Q: The target is Endonuclease V from Flavobacteriales: MILAIDIHYKETYAKAVCVAFNWADETSETIYTAKIEDVKPYVPGEFYKRELPCILKVLEQVNLNEVTAIIIDGHVYVHNDGKYGLGGYLWEALDKKIPIIGIAKKSFIHTEKFATPIKRGSSESPLYVSCIGIDKETVLEKVKLLHGAHRMPTILKLVDTITRTEMA

The starting minibinder is: QNNQLMSPEELLRALEAILEAAREVMEEERRGHHRHHLHHGNVDLDVENIDPEVYGALLRLYRRVRRRVIAQRRARRQ

Folding the sequences together gives this model.
Amino acid sequence: MILAIDIHYKETYAKAVCVAFNWADETSETIYTAKIEDVKPYVPGEFYKRELPCILKVLEQVNLNEVTAIIIDGHVYVHNDGKYGLGGYLWEALDKKIPIIGIAKKSFIHTEKFATPIKRGSSESPLYVSCIGIDKETVLEKVKLLHGAHRMPTILKLVDTITRTEMA
Amino acid sequence: QNNQLMSPEELLRALEAILEAAREVMEEERRGHHRHHLHHGNVDLDVENIDPEVYGALLRLYRRVRRRVIAQRRARRQ
Repeated sequence: MILAIDIHYKETYAKAVCVAFNWADETSETIYTAKIEDVKPYVPGEFYKRELPCILKVLEQVNLNEVTAIIIDGHVYVHNDGKYGLGGYLWEALDKKIPIIGIAKKSFIHTEKFATPIKRGSSESPLYVSCIGIDKETVLEKVKLLHGAHRMPTILKLVDTITRTEMA
Repeated sequence: QNNQLMSPEELLRALEAILEAAREVMEEERRGHHRHHLHHGNVDLDVENIDPEVYGALLRLYRRVRRRVIAQRRARRQ
């Protein structure tokens, strides 16, 4: 089972969403949510300090023993020297037991060692893929084959749209 | 209030809101309006995130979830 996680920050809380799916799935009905009301402020260069607690909160409800990888909106590494991004900190927080895949629309300068651009559909704008704990060529193939004829896979758009709804 | 697995009824309500907002975004684009963030009810959508293929996939999901909710409601009324 693969997880896709994203967070949307609203005026008074953050909504974290975790969708559990299989690689060939178009969509999924297995969706976890978390409301985080005490959101830490954004700190330039340390954005993981705001996002990582939200991710860990939504994961509390998930049976991690059945999880083969977690996809996040972001990077595992943010520099060629191996400096961690959000995905690297998540990998550490999960005791290096669960592979992490970072998928991002933008890349940082000097990250080409870890962030691999891929093109999907007819889009000239790539997605940047990074990972840890899993073979990168396998990840690149799987991400290319995710459902959807456009740049962004359908399952990731499902995650994103659910984050943008209010908590009940 | 809590961290939880979404119930079919919660997911159905979320998908209704998403599809409503998506229709309005697509209508605004057809008229040539370039509003990139539209707020419709409790949904804040980015135009880039909703295209006809994604809309169709979300609609198929909505129909599956709706069928489940209807079946569950009928079982409770018996």

A: All structures and binding effects discussed here are computed predictions, and none is a measurement.

Q: What happens with histidine in place of the binder's Gln4?

A: This mutant comes out ahead in the prediction and becomes the parent, the design that further mutations build on. Position 4, on the binder's strand, keeps its backbone hydrogen bond to target Thr33, and the histidine also rests against that residue, which may help. Nearby, binder Asn3 trades a hydrogen bond to target Lys35 for one to Glu60, and binder Met6 reaches target Ile162.

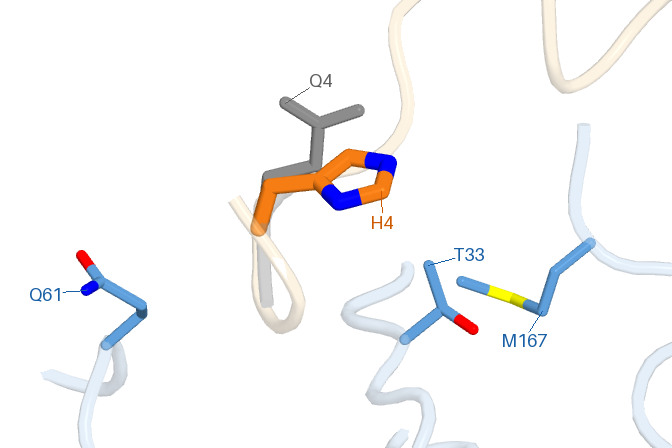
Histidine (orange) in place of Gln4 (gray), with target Thr33, Gln61 and Met167 in blue. Each close-up shows one of several predicted models, with close polar atoms joined by dashes; some don't hold up in repeat predictions, and the text doesn't count them.

Q: And isoleucine in place of Asn49?

A: The calculation disfavors it. In the parent, this loop asparagine only grazes target Lys157, while isoleucine lies against both Lys157 and Thr161. Despite the added contact, a hydrocarbon side chain may be a poor match for this polar patch.

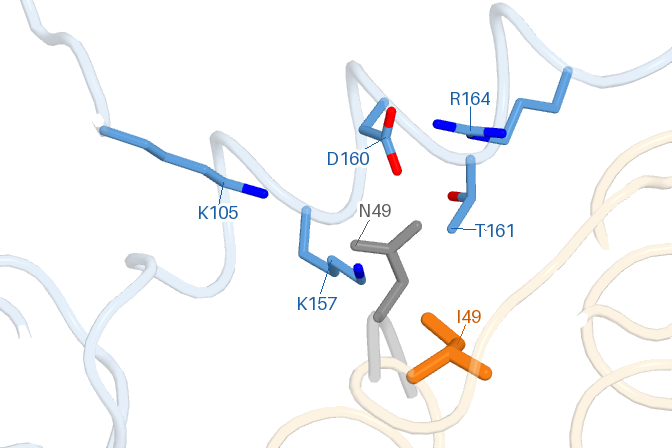
Isoleucine in place of Asn49, with target Lys157, Asp160 and Thr161.

Q: How about histidine in place of Leu61, in the second helix?

A: It comes out behind. Leucine nestles against target Thr27, Glu29 and Leu158. Histidine keeps those neighbors and adds hydrogen bonds to target Thr27 and the Ser28 backbone, but binder Arg64 loses its salt bridge to target Glu29. That loss, or a polar ring beside Leu158, may outweigh the new bonds.

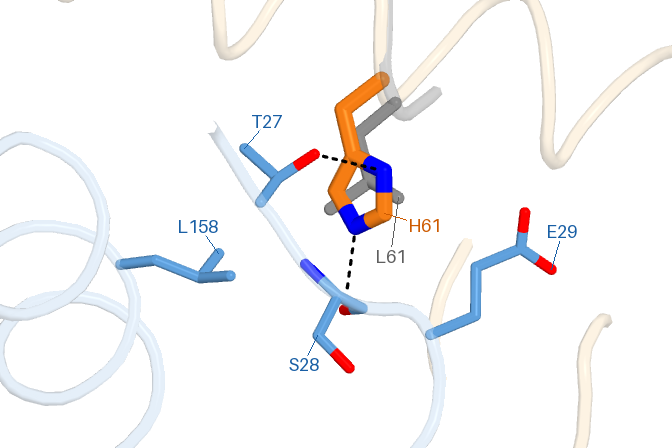
Histidine in place of Leu61, with target Thr27, Ser28, Glu29 and Leu158.

Q: What about threonine in place of Asp51, with asparagine in place of Arg68?

A: The prediction is about level, so the parent stays. Loop position 51 eases away from target His150, which binder Glu53 now contacts. In the second helix, position 68 exchanges its salt bridge with target Glu29 for a hydrogen bond, so that charge appears dispensable in this combination.

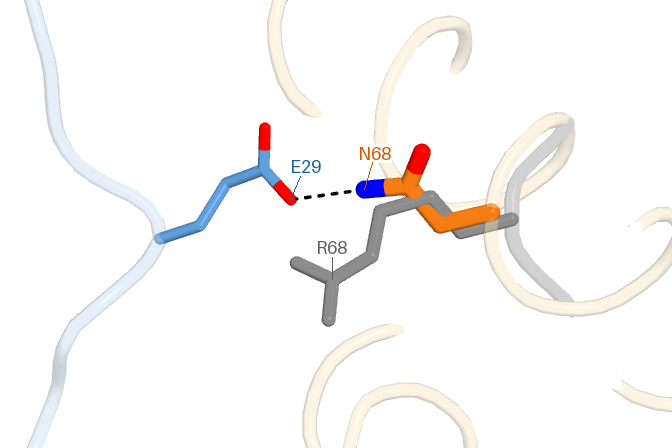
Asparagine in place of Arg68, with target Glu29.

Q: How does tyrosine in place of Glu53 fare?

A: It falls behind the parent. Glutamate, early in the second helix, lies along target His147, Gly148 and Ala149 and hydrogen-bonds to the Ala149 backbone. Tyrosine touches only Ala149 and loses the bond, suggesting that the bulky ring fits this target loop less well.

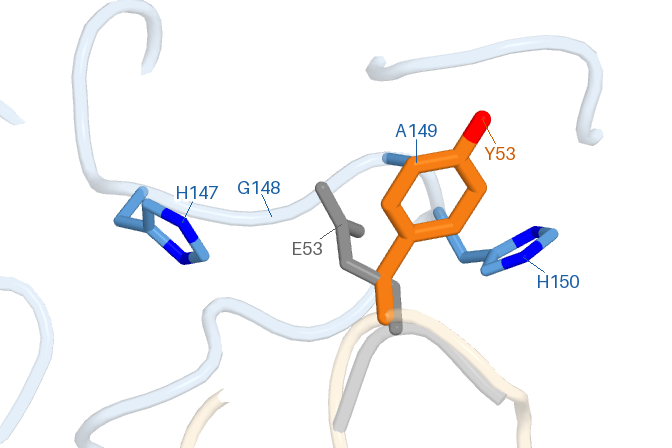
Tyrosine in place of Glu53, with target His147, Gly148, Ala149 and His150.

Q: And leucine in place of Asn3, plus serine in place of Ala14?

A: That pair is strongly disfavored by the calculation. On the strand, Asn3 hydrogen-bonds to target Glu60, Gln61 and the Lys57 backbone; leucine occupies the site without those bonds. In the first helix, Ala14 sits against target Thr165, whereas serine only skims Thr165 and Ile162. Either mutation could be responsible.

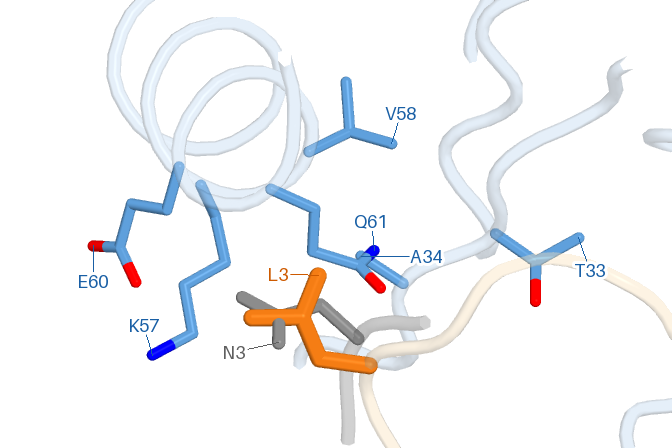
Leucine in place of Asn3, with target Ala34, Lys57, Glu60 and Gln61.

Q: What comes of proline in place of Glu53, together with arginine in place of Leu61?

A: The mutant lands far behind in the prediction. In the parent, Glu53 holds the target loop around Ala149, and Leu61 meets target Thr27, Glu29 and Leu158. The mutant cannot be placed reliably on the target, so its contacts are unknown. Proline cannot make glutamate's side-chain hydrogen bond, and arginine would bring a charge beside Leu158, but both explanations are conjecture.

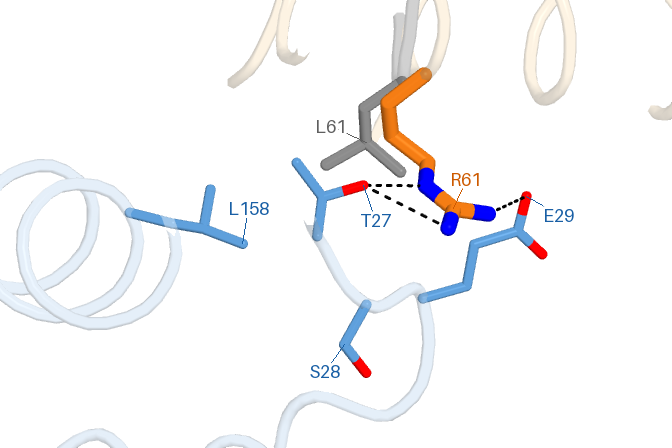
Arginine in place of Leu61, with target Thr27, Ser28, Glu29 and Leu158.

Q: And proline in place of Asp51, with isoleucine in place of Glu53?

A: This combination is disfavored. Proline rests on target His150 much as aspartate does. Isoleucine still touches target His147 and Gly148 but gives up Ala149, hydrogen bond included. The tyrosine mutant loses that same bond, which points toward position 53 without clearing the proline.

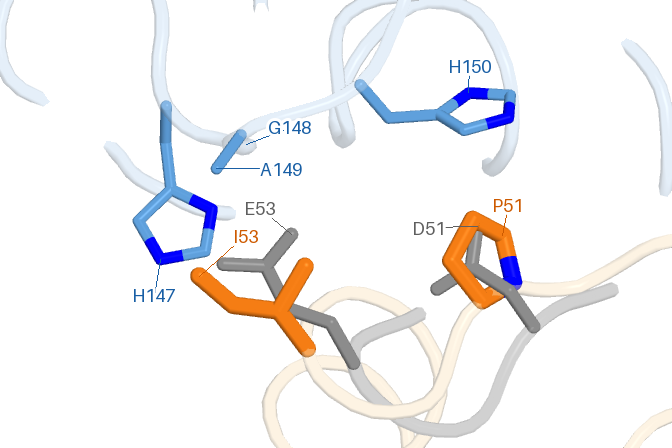
Proline in place of Asp51 and isoleucine in place of Glu53, with target His147, Gly148, Ala149 and His150.

Q: What does phenylalanine in place of Leu5 do?

A: The mutant comes out far behind. Both side chains reach from the strand to target Thr30 and Tyr32. The backbone at binder positions 4 and 5 gains hydrogen bonds to target Gln61, while binder Met6 loses target Ile162. The larger side chain may shift the strand, though the contacts hardly explain so large a setback.

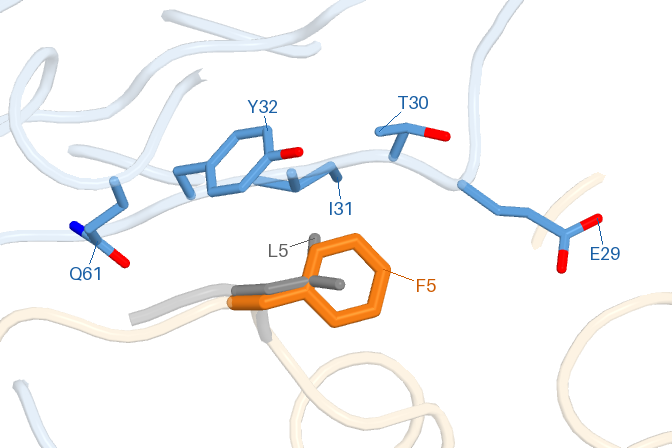
Phenylalanine in place of Leu5, with target Thr30, Tyr32 and Gln61.

Q: How about alanine in place of Glu10, in the first helix?

A: The calculation disfavors it heavily. Glutamate only brushes target Thr33, alanine makes no lasting contact, and binder Met6 again loses target Ile162. These small changes leave the size of the effect unexplained; perhaps Glu10 supports the binder's own structure.

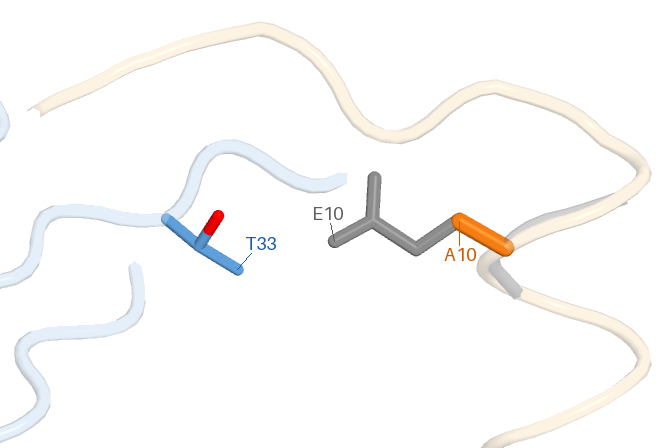
Alanine in place of Glu10, with target Thr33.

Q: What about glutamate in place of Asn2, plus histidine in place of Asn49?

A: Together they come out behind. Position 2, just before the strand, keeps its backbone hydrogen bond with target Lys35 but now puts a negative charge near target Glu37. Position 49 goes from grazing target Lys157 to leaning on Arg164 and hydrogen-bonding to it. Charge repulsion is a plausible cause, though the two mutations cannot be separated.

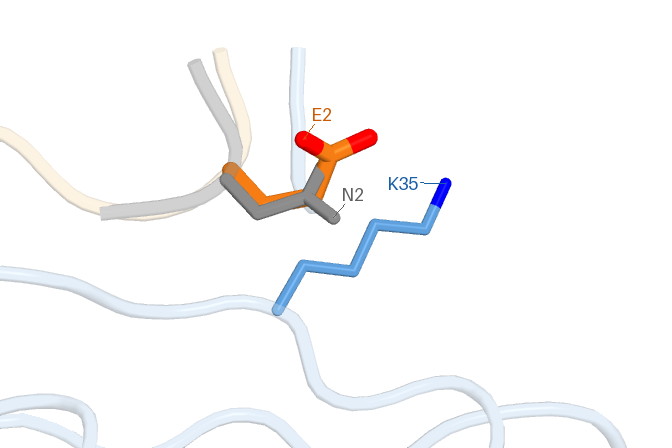
Glutamate in place of Asn2, with target Lys35.

Q: And glutamine in place of Asn49, with arginine in place of Val65?

A: The calculation finds little to choose between mutant and parent, and the parent is kept. Where asparagine only skims target Lys157, glutamine bonds to it through the binder backbone, hydrogen-bonds to target Asp160 and touches Arg164. In the second helix, arginine turns valine's contact with target Glu29 into a salt bridge, while binder Leu11 loses target Ile31. Added polar bonds may bring little because they compete with water.

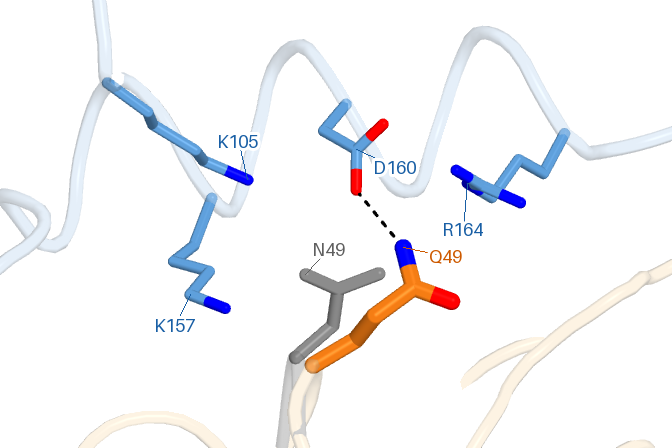
Glutamine in place of Asn49, with target Lys157, Asp160 and Arg164.

Q: How does proline in place of Val47 fare, alongside asparagine in place of Asp51?

A: The pair is favored by the calculation, and both mutations join His4 in the new parent. Neither valine nor proline at loop position 47 touches the target consistently, and position 51 goes from resting on target His150 to brushing His150 and Lys157. The gains lie elsewhere in the loop: binder Val43 meets target Arg164 and Thr165, and binder Leu45 meets target Thr161. Binder Met6 and Leu58 lose target Ile162 and Leu158, respectively. The loop may settle into a better-fitting shape, but neither mutation can be credited alone.

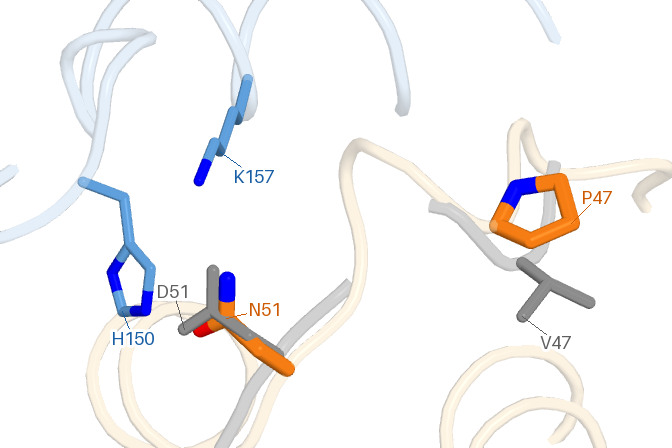
Proline in place of Val47 and asparagine in place of Asp51, with target His150 and Lys157.

Q: What happens with arginine in place of Glu53 and asparagine in place of Arg68?

A: This mutant trails the new parent by a wide margin in the prediction. Arg53 stays against target Ala149 and His150 but lacks glutamate's hydrogen bonds to both and its contact with Gly148. Position 68 again swaps its salt bridge to target Glu29 for a hydrogen bond. A new bond from binder Asn51 to target His150 does not make up the difference. Since Asn68 is tolerated in an earlier pairing, the charge reversal at 53 is the likelier cause.

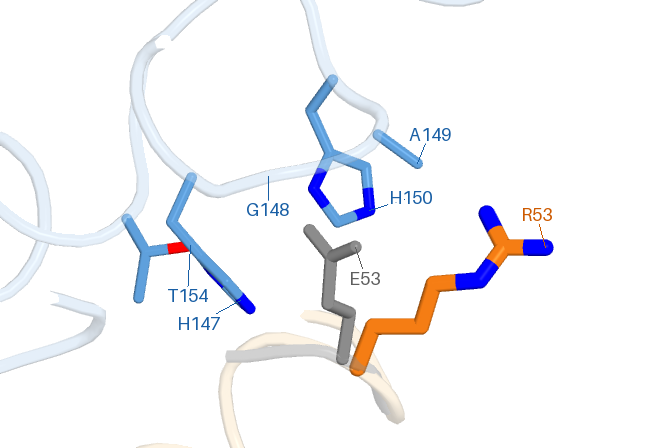
Arginine in place of Glu53, with target Gly148, Ala149 and His150.

Q: And isoleucine in place of Leu11, plus histidine in place of Asp44?

A: They come out about even with the parent, which stays. Isoleucine in the first helix keeps leucine's contacts with target Glu29 and Ile31. Loop position 44 still bonds to target Arg164 through its backbone, which may be why its side chain can vary. Elsewhere, binder Leu58 regains target Leu158 and binder Ala14 loses target Thr165.

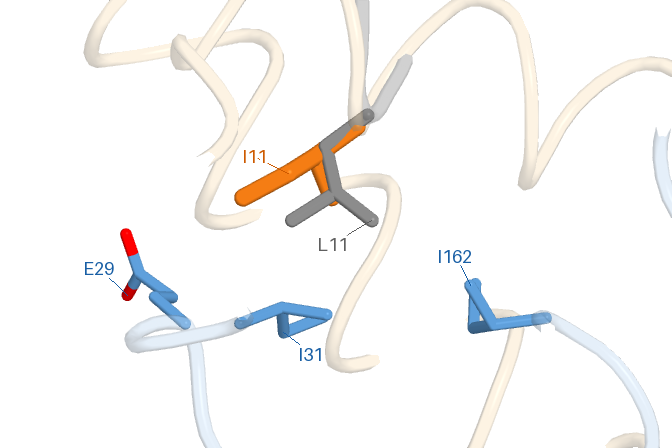
Isoleucine in place of Leu11, with target Glu29, Ile31 and Ile162.

Q: What about tyrosine in place of His4?

A: It is neither favored nor disfavored, so histidine remains. Tyrosine keeps the backbone pairing with target Thr33 and lies against Thr33 and Met167. Its backbone no longer bonds to target Gln61, and binder Asn3 stops resting on that residue, so gains and losses may cancel.

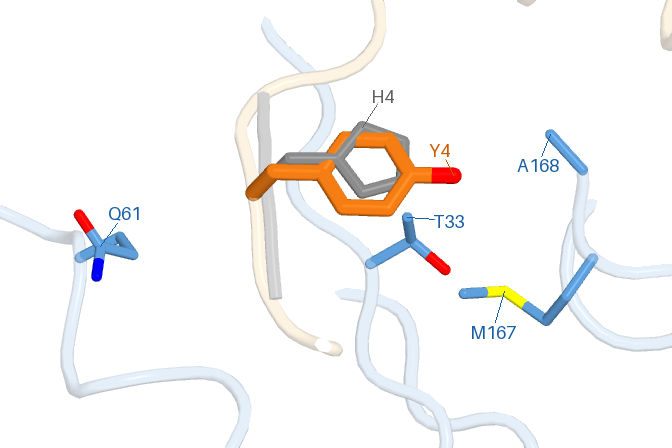
Tyrosine in place of His4, with target Thr33, Gln61 and Met167.

Q: Which design is best overall?

A: The one with histidine in place of Gln4, proline in place of Val47 and asparagine in place of Asp51, which comes out far ahead of the start in the prediction. Its sequence is: QNNHLMSPEELLRALEAILEAAREVMEEERRGHHRHHLHHGNVDLDPENINPEVYGALLRLYRRVRRRVIAQRRARRQ

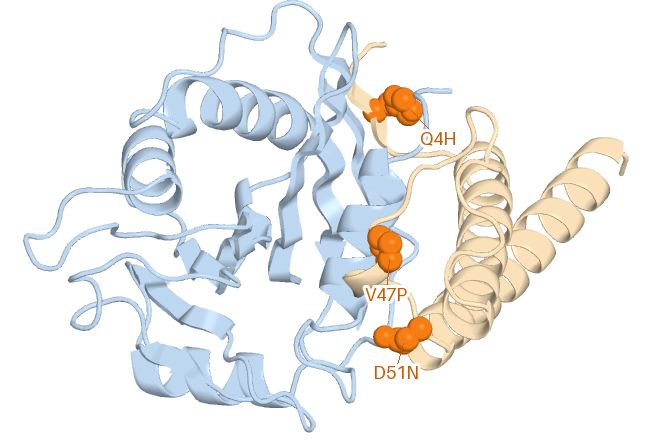
The final complex, with the target pale blue, the binder pale orange and the side chains that differ from the start as orange spheres.

Q: What does this target want from a binder?

A: The predictions favor backbone pairing between binder residues 2 to 6 and target Ile31, Thr33 and Lys35, with a polar Asn3, histidine or tyrosine at 4, and leucine rather than phenylalanine at 5. In the first helix, they favor keeping Glu10 and a nonpolar face: leucine or isoleucine at 11 against target Ile31, with Ala14 and Ile18 near target Thr165.

The preferred binder loop combines Pro47 and Asn51, lays Val43 and Leu45 against target Thr161, Arg164 and Thr165, and keeps an amide at 49. In the second helix, the calculation favors Glu53 bonding to target Ala149 and His150, and Leu61 against target Leu158, while binder Arg60, Arg64 and the apparently replaceable Arg68 face target Glu26 and Glu29.

Every mutant that replaces binder Glu53 or Leu61 is disfavored, as is isoleucine at 49. Glutamate at 2, leucine at 3 and serine at 14 are suspect, though each appears only in a pair. Extra contacts alone do not reliably improve predicted binding.